# Editing a nanobody against a bacterial YbjN domain-containing protein

Target, a YbjN domain-containing protein: MGARETILESIAEHKLEFEEPIKNTIIVTLPGIKKLHTYCVLIIGQHSLSINAFVIRKPDQNQSQIHEWLLHKNINLYALSYAVNELGDIYLVGRLPLSSITSSELDRIFGAVLEYCDTTFNTLLEMGFADAIRREWAWRLSRGESMENLKAFAHLVEVER

Starting nanobody, numbered sequentially along its chain: QVKLEESGGGSVQAGGSLRLSCAASGHIFGSQIMGWFRQVPGKEREGVARILTGFDITWYADSVRDRFTISQDNAKNTVYLQMNSLKLEDTAIYYCTLKLLGSLGDSEKDNVWGQGTQVTVSS

Backbone model:
């Protein structure tokens, strides 16, 4: 049984939503609590599995502080690292030998991607998009729209920023 | 609330080109699946093209592959559909869609649809 078959079986066992738009490029949807869904792209190469999860788009502010914070986080990650692409978008990336791919290792990887993306999401929003969140809050108040989706960030409006 | 604003539709002769744009308003911070469906009156909507923003991963209907190109400007939360070599059968209402994931607390909407823009191809 090849690595591709092991990966697809693991996804099915965990009842994860996925698509395979191109052979050996698999998009897995990982559900979270704070970051409701994370797309995790798996690319099966000749010798390795590439793992790429989108964390957050380029921050509007505090890019240097965010990059330093993420570099500190990288010290203790399992098999993955935060990375910034040429456009400033932030990802979790990893590359594993195909010979290491087992169901239990995939469980560990999916769990790590989900945990890392979900646990850092609100902090990254606060550091990188505080002003955008404040503007969205004010705009919704002016229109009488629901604030429910912004409740986690109410402290940004109530406290001097 | 995330809203989609479509533009770029219109009339063109067969063999011509149009470019559709779809801008998502609101603060979207994660990657999304965005794209277009089209509908000829009296028929069901048909998927045309989709893109996973933040990655360069695209899907195309067989009928438009190699003629249509979907692309993104992730900083503007905007996707584009470049439609080349248009045929009479491409005449339809084109609807932009967004599968809303990774947005702040908007878990009640899995899909957002635009109002639609008419594309008419004439001989």

Nothing here was measured in a lab: the structures and the effects of the edits are all computed predictions.

## F55Y+K99W+G105K

The binder's F55, in CDR2, rests on target V41, N52, A53, F54 and Y91. In CDR3, K99 forms a salt bridge with target E17, and G105 grazes target L36. Would you expect this design to bind less well than the start?

Prediction: Yes, far less well. No reliable pose emerges. Burying tyrosine's hydroxyl or losing the salt bridge could be responsible.

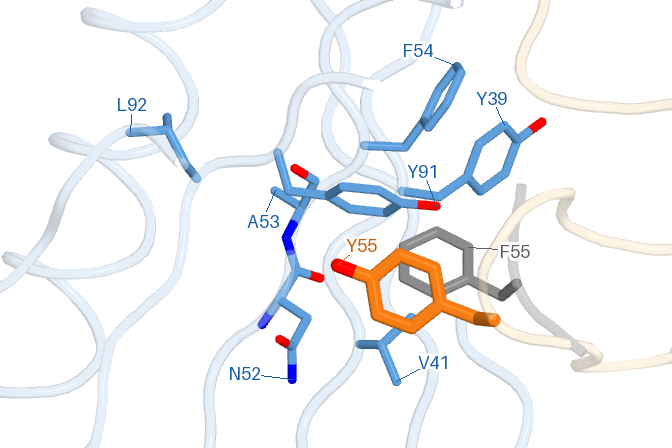
F55Y near target V41, F54 and Y91, with the old side chain gray, the new one orange and target residues blue. Only one of the repeated predictions is pictured each time, with dashes for its possible hydrogen bonds; the discussion ignores those that don't recur across predictions.

## S31V+I33L+G54W

In CDR1, S31 touches target F54 and I33 touches target Y39. The backbone of CDR2's G54 hydrogen-bonds to target Y91. Is this design likely to be stickier?

Prediction: No, much less sticky. The binder has no dependable placement. Tryptophan may crowd the space that glycine leaves beside the target's strands.

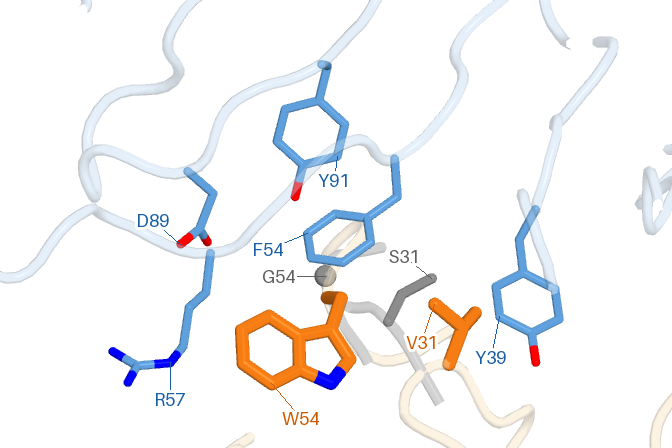
G54W and S31V near target F54, R57 and Y91.

## S31N+L104Y+S107D

The binder's S31 touches target F54. In CDR3, L104 nestles against target L125, L150 and F153, while S107 brushes target L36. Do these edits help or harm?

Prediction: They harm binding greatly. The pose becomes uncertain, perhaps because tyrosine brings bulk and a hydroxyl to a greasy patch.

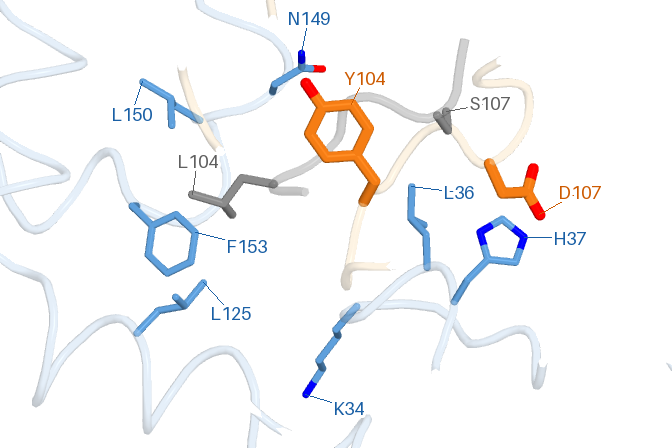
L104Y and S107D, overlaid on the earlier pose, near target L36, L150 and F153.

## Q32L+G102N+L104F

CDR1's Q32 grazes target Y39, CDR3's G102 grazes target F121, and L104 sits on target L125, L150 and F153. Does predicted binding go down?

Prediction: Yes, steeply. L32 makes no lasting contact, and N102 still only grazes F121. F104 keeps L150 and F153, leaves L125 and reaches target I133 and N149, with a backbone hydrogen bond to the latter. The binder's H27 loses target A132 and E136. These changes do not clearly explain so large a drop.

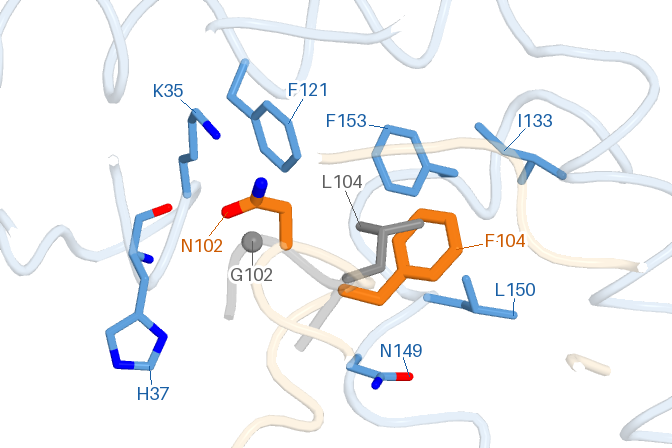
L104F and G102N near target F121, I133, N149 and F153.

## G30R+S31D+D106L

CDR1's G30 brushes target F54, S31 rests on it, and CDR3's D106 lies against target N149. Would you anticipate weaker binding?

Prediction: Yes, far weaker. No convincing complex forms. Two new charges beside an aromatic ring may be costly, and losing glycine could strain the loop.

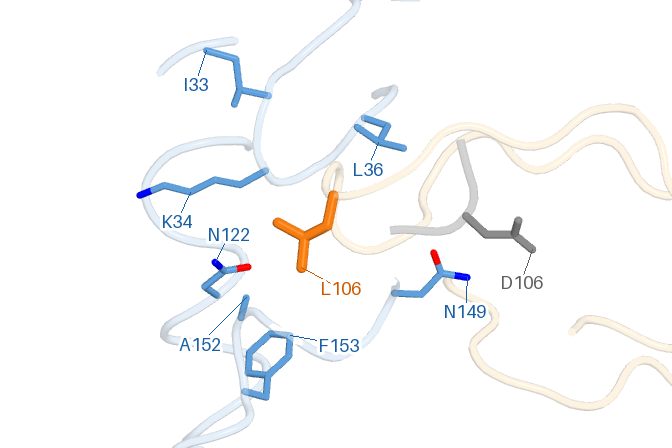
D106L, overlaid on the earlier pose, near target N122, N149 and F153.

## Q32H+L101S+D106N

The binder's Q32 skims target Y39, CDR3's L101 leans on target H37 and Y39, and D106 meets target N149. Is a tighter hold likely?

Prediction: No, it is about unchanged, so the start remains the best design so far. S101 keeps Y39 and hydrogen-bonds to the backbone of target L36 and H37. H32 has no stable contact, and N106 only skims N149. The binder's L104 gains target I133, but H27 and N74 lose hydrogen bonds to target A132 and D89. Gains and losses may cancel.

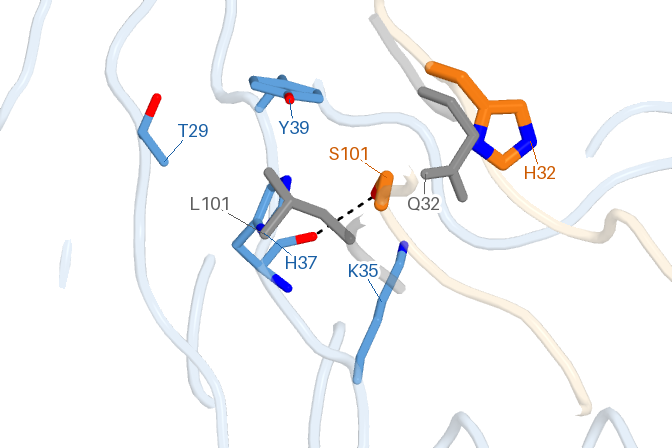
L101S and Q32H near target H37 and Y39.

## R50K+L52R+L101F

In CDR2, R50 pairs with the charge of target E19, and L52 covers target I27 and Y39. The binder's L101 touches target H37 and Y39. Plainly put, help or harm?

Prediction: Severe harm. The placement is unreliable. Arginine at 52 would push a charge onto hydrophobic side chains, a plausible cause.

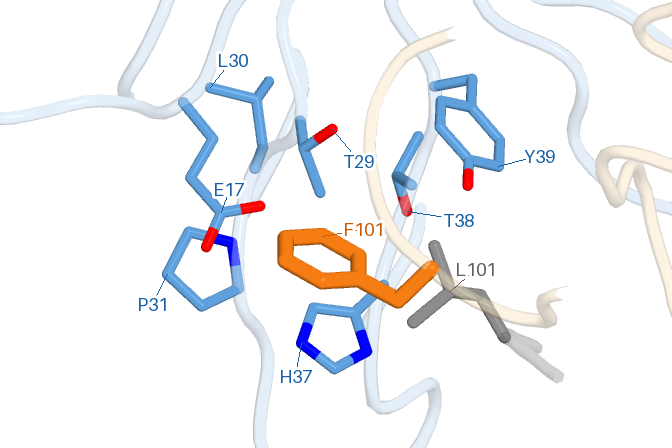
L101F, overlaid on the earlier pose, near target T29, H37 and Y39.

## L101S+L104V+D110N

All three sit in CDR3. L101 touches target H37 and Y39, L104 rests on target L125, L150 and F153, and D110 has no regular partner. After these edits, does modelled binding fall?

Prediction: No, it rises, and this becomes the best design so far. The pose shifts, putting V104 on a different patch: target F18, E19, I27 and Y39. The backbone of binder G102 hydrogen-bonds to target T29, while H27 lets go of target A132 and E136. S101 only brushes H37, and N110 remains unengaged. Smaller side chains may let CDR3 settle against the strands, though no one edit can take the credit.

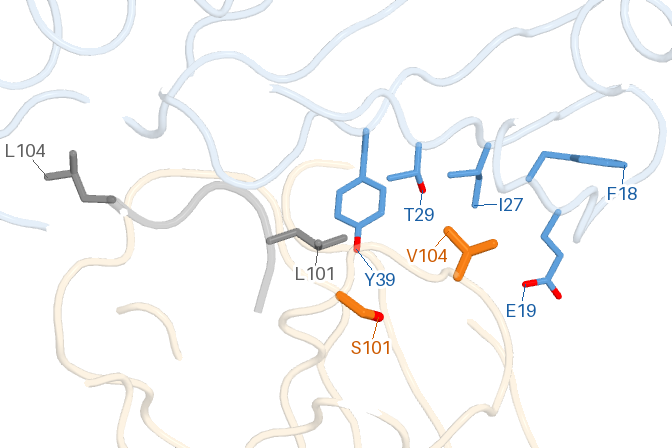
L104V and L101S, with the old binder overlaid on the new pose, near target F18, I27 and Y39.

## L52I+I57M+G105R

Designs now carry L101S+L104V+D110N. In CDR2, L52 covers target I27 and Y39, and I57 covers target P21, I27 and V41. The binder's G105 now grazes target E19. Should we expect weaker binding than from the best design so far?

Prediction: Yes, much weaker. I52 keeps the same partners, M57 trades P21 for target T25, and R105 merely skims target E17, F18 and E19. The binder's S31 and S103 even gain contacts, so the interface offers no clear explanation.

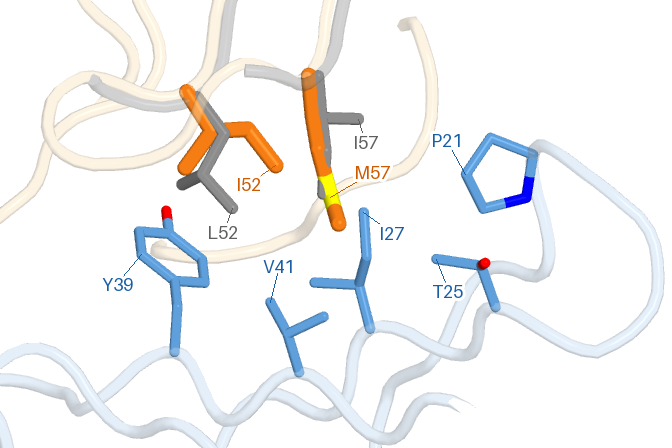
I57M and L52I near target P21, T25, I27 and V41.

## F29E+G54I+W59I

CDR1's F29 lies against target I56, L125 and F129, and its backbone pairs with that of target R57. G54 hydrogen-bonds to target Y91. CDR2's W59 covers target E19, P21 and I27 and hydrogen-bonds to E19. Is the binder likely to grow stickier?

Prediction: No, far less sticky. No trustworthy pose is found. Glutamate probably suits F29's oily site poorly, and isoleucine lacks tryptophan's broad ring and hydrogen-bond donor.

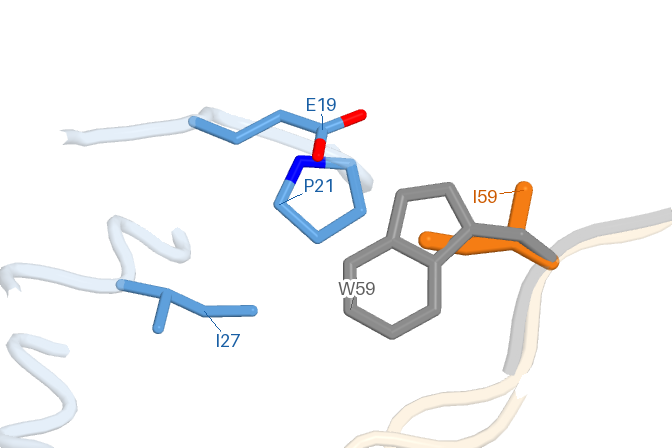
W59I, overlaid on the earlier pose, near target E19, P21 and I27.

## S31D+I57E+G105V

The binder's S31 touches target F54, I57 sits on target P21, I27 and V41, and G105 brushes target E19. Will the edits help or hurt?

Prediction: They hurt binding badly. The docking is uncertain, possibly because both new acidic groups face nonpolar surfaces that cannot replace their surrounding water.

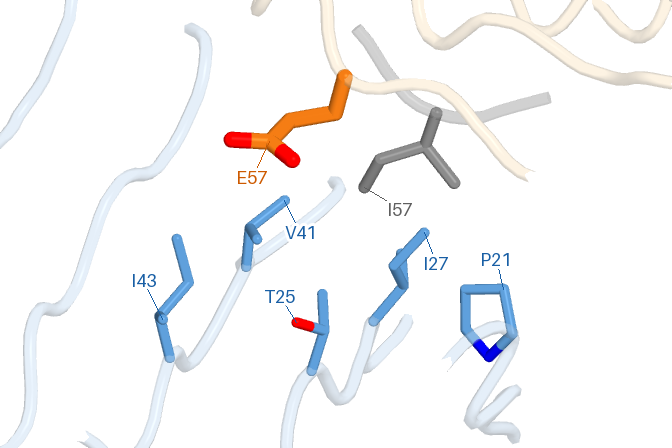
I57E near target P21, I27 and V41.

## S31N+F55G+G102Q

The binder's S31 meets target F54, F55 spans target V41, N52, F54 and Y91, and G102's backbone hydrogen-bonds to target T29. Does predicted binding drop?

Prediction: Yes, sharply. The pose shifts. N31 keeps F54, but G55 only grazes Y91. Q102 moves to target F121, and binder V104 leaves target F18, E19 and I27. Renewed contacts from binder H27 and S101 apparently cannot offset the missing ring and displaced CDR3.

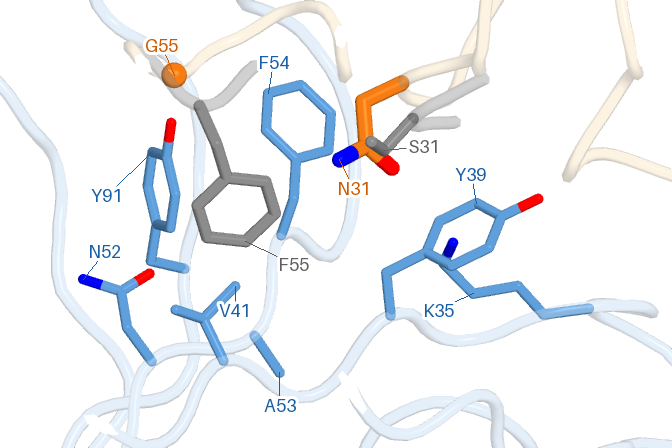
F55G and S31N near target V41, F54 and Y91.

## S31F+G54F+W59K

The binder's S31 rests on target F54, G54 hydrogen-bonds to target Y91, and W59 lies over target E19, P21 and I27. Would you anticipate a weaker hold?

Prediction: Yes, far weaker. F31 finds no steady partner. The binder's new F54 keeps the hydrogen bond and presses on target F54, R57, D89 and Y91, while K59 retains only E19, through a salt bridge. The pose shifts, pulling binder F29 from target I56 and R57, and G102 from target T29. Added bulk may pry these anchors loose.

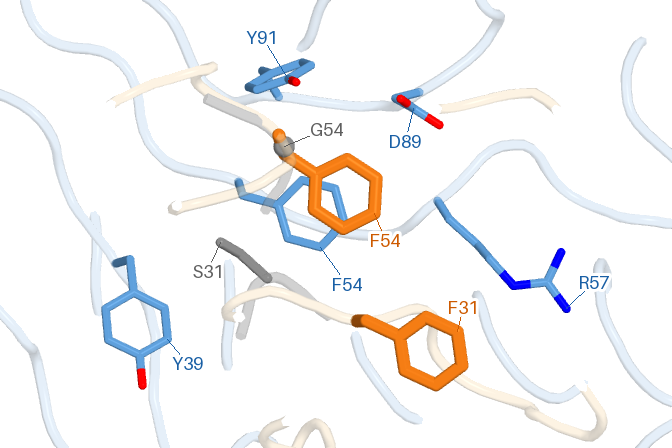
G54F and S31F near target F54, R57 and Y91.

## V104L+G105S+D106N

In CDR3, V104 sits on target F18, E19, I27 and Y39, G105 skims target E19, and D106 has no lasting contact. Is this design likely to be stickier?

Prediction: Yes, stickier, and it becomes the best design so far. L104 keeps valine's partners and adds target E17, with both packing and a backbone hydrogen bond. S105 brushes E17, and N106 stays free. Binder F55 and the backbone of S101 now engage target Y39. Leucine may fill this patch better, and dropping a negative charge may help near the glutamates, but the effects cannot be separated.

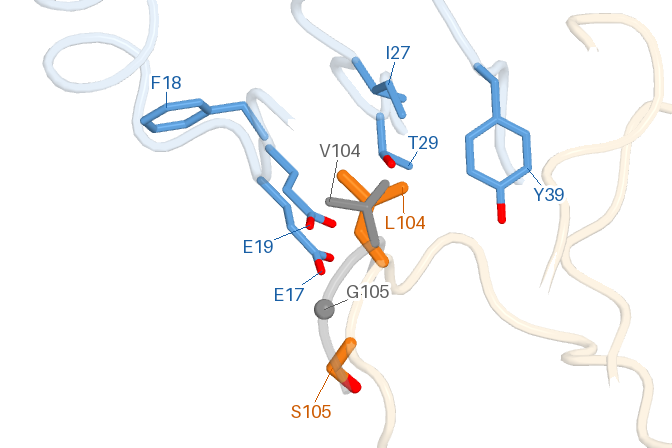
V104L and G105S near target E17, F18, E19 and Y39.

## F29Q+G30I+F55W

With V104L+G105S+D106N carried forward, the binder's F29 lies on target I56, L125 and F129, G30 grazes target F54, and F55 spans target Y39, V41, N52, F54 and Y91. Help or harm?

Prediction: Great harm to binding. No reliable pose remains. Glutamine may be too polar for its site, and tryptophan too large.

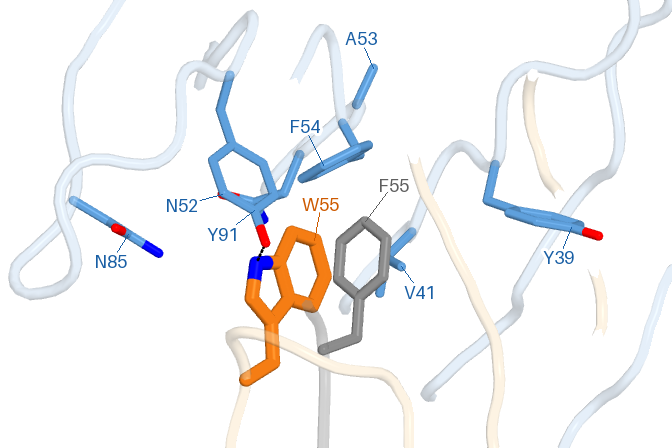
F55W near target Y39, V41, F54 and Y91.

## What this target wants from a binder

The best design overall is L101S+G105S+D106N+D110N, with position 104 back at leucine. It has a confidently modelled interface and is predicted to bind far better than the start.

Final sequence: QVKLEESGGGSVQAGGSLRLSCAASGHIFGSQIMGWFRQVPGKEREGVARILTGFDITWYADSVRDRFTISQDNAKNTVYLQMNSLKLEDTAIYYCTLKLSGSLSNSEKNNVWGQGTQVTVSS

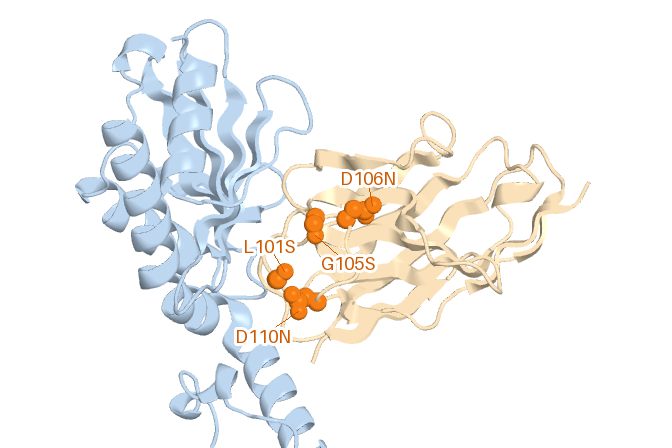
The final complex, with the target pale blue, the binder pale orange and side chains that differ from the start as orange spheres.

The predictions favor hydrophobic cover for the target's strands: binder I33, L52, F55 and I57 over target I27, Y39, V41, F54 and Y91. They also favor keeping binder F29 against target I56, L125 and F129, and W59 over target E19 and P21. Small S31 and G54 appear to leave room for this fit.

In CDR3, they favor small residues at 101 and 102, whose backbones hydrogen-bond to target Y39 and T29, and leucine at 104, beside target E17, F18 and E19. The best designs also shed acidic side chains from this loop.

They disfavor charges at binder positions 29, 52 and 57, bulk at 54, aromatic rings at 104, and replacing F55 or W59. Every edit came with others, so these preferences are inferred from combinations.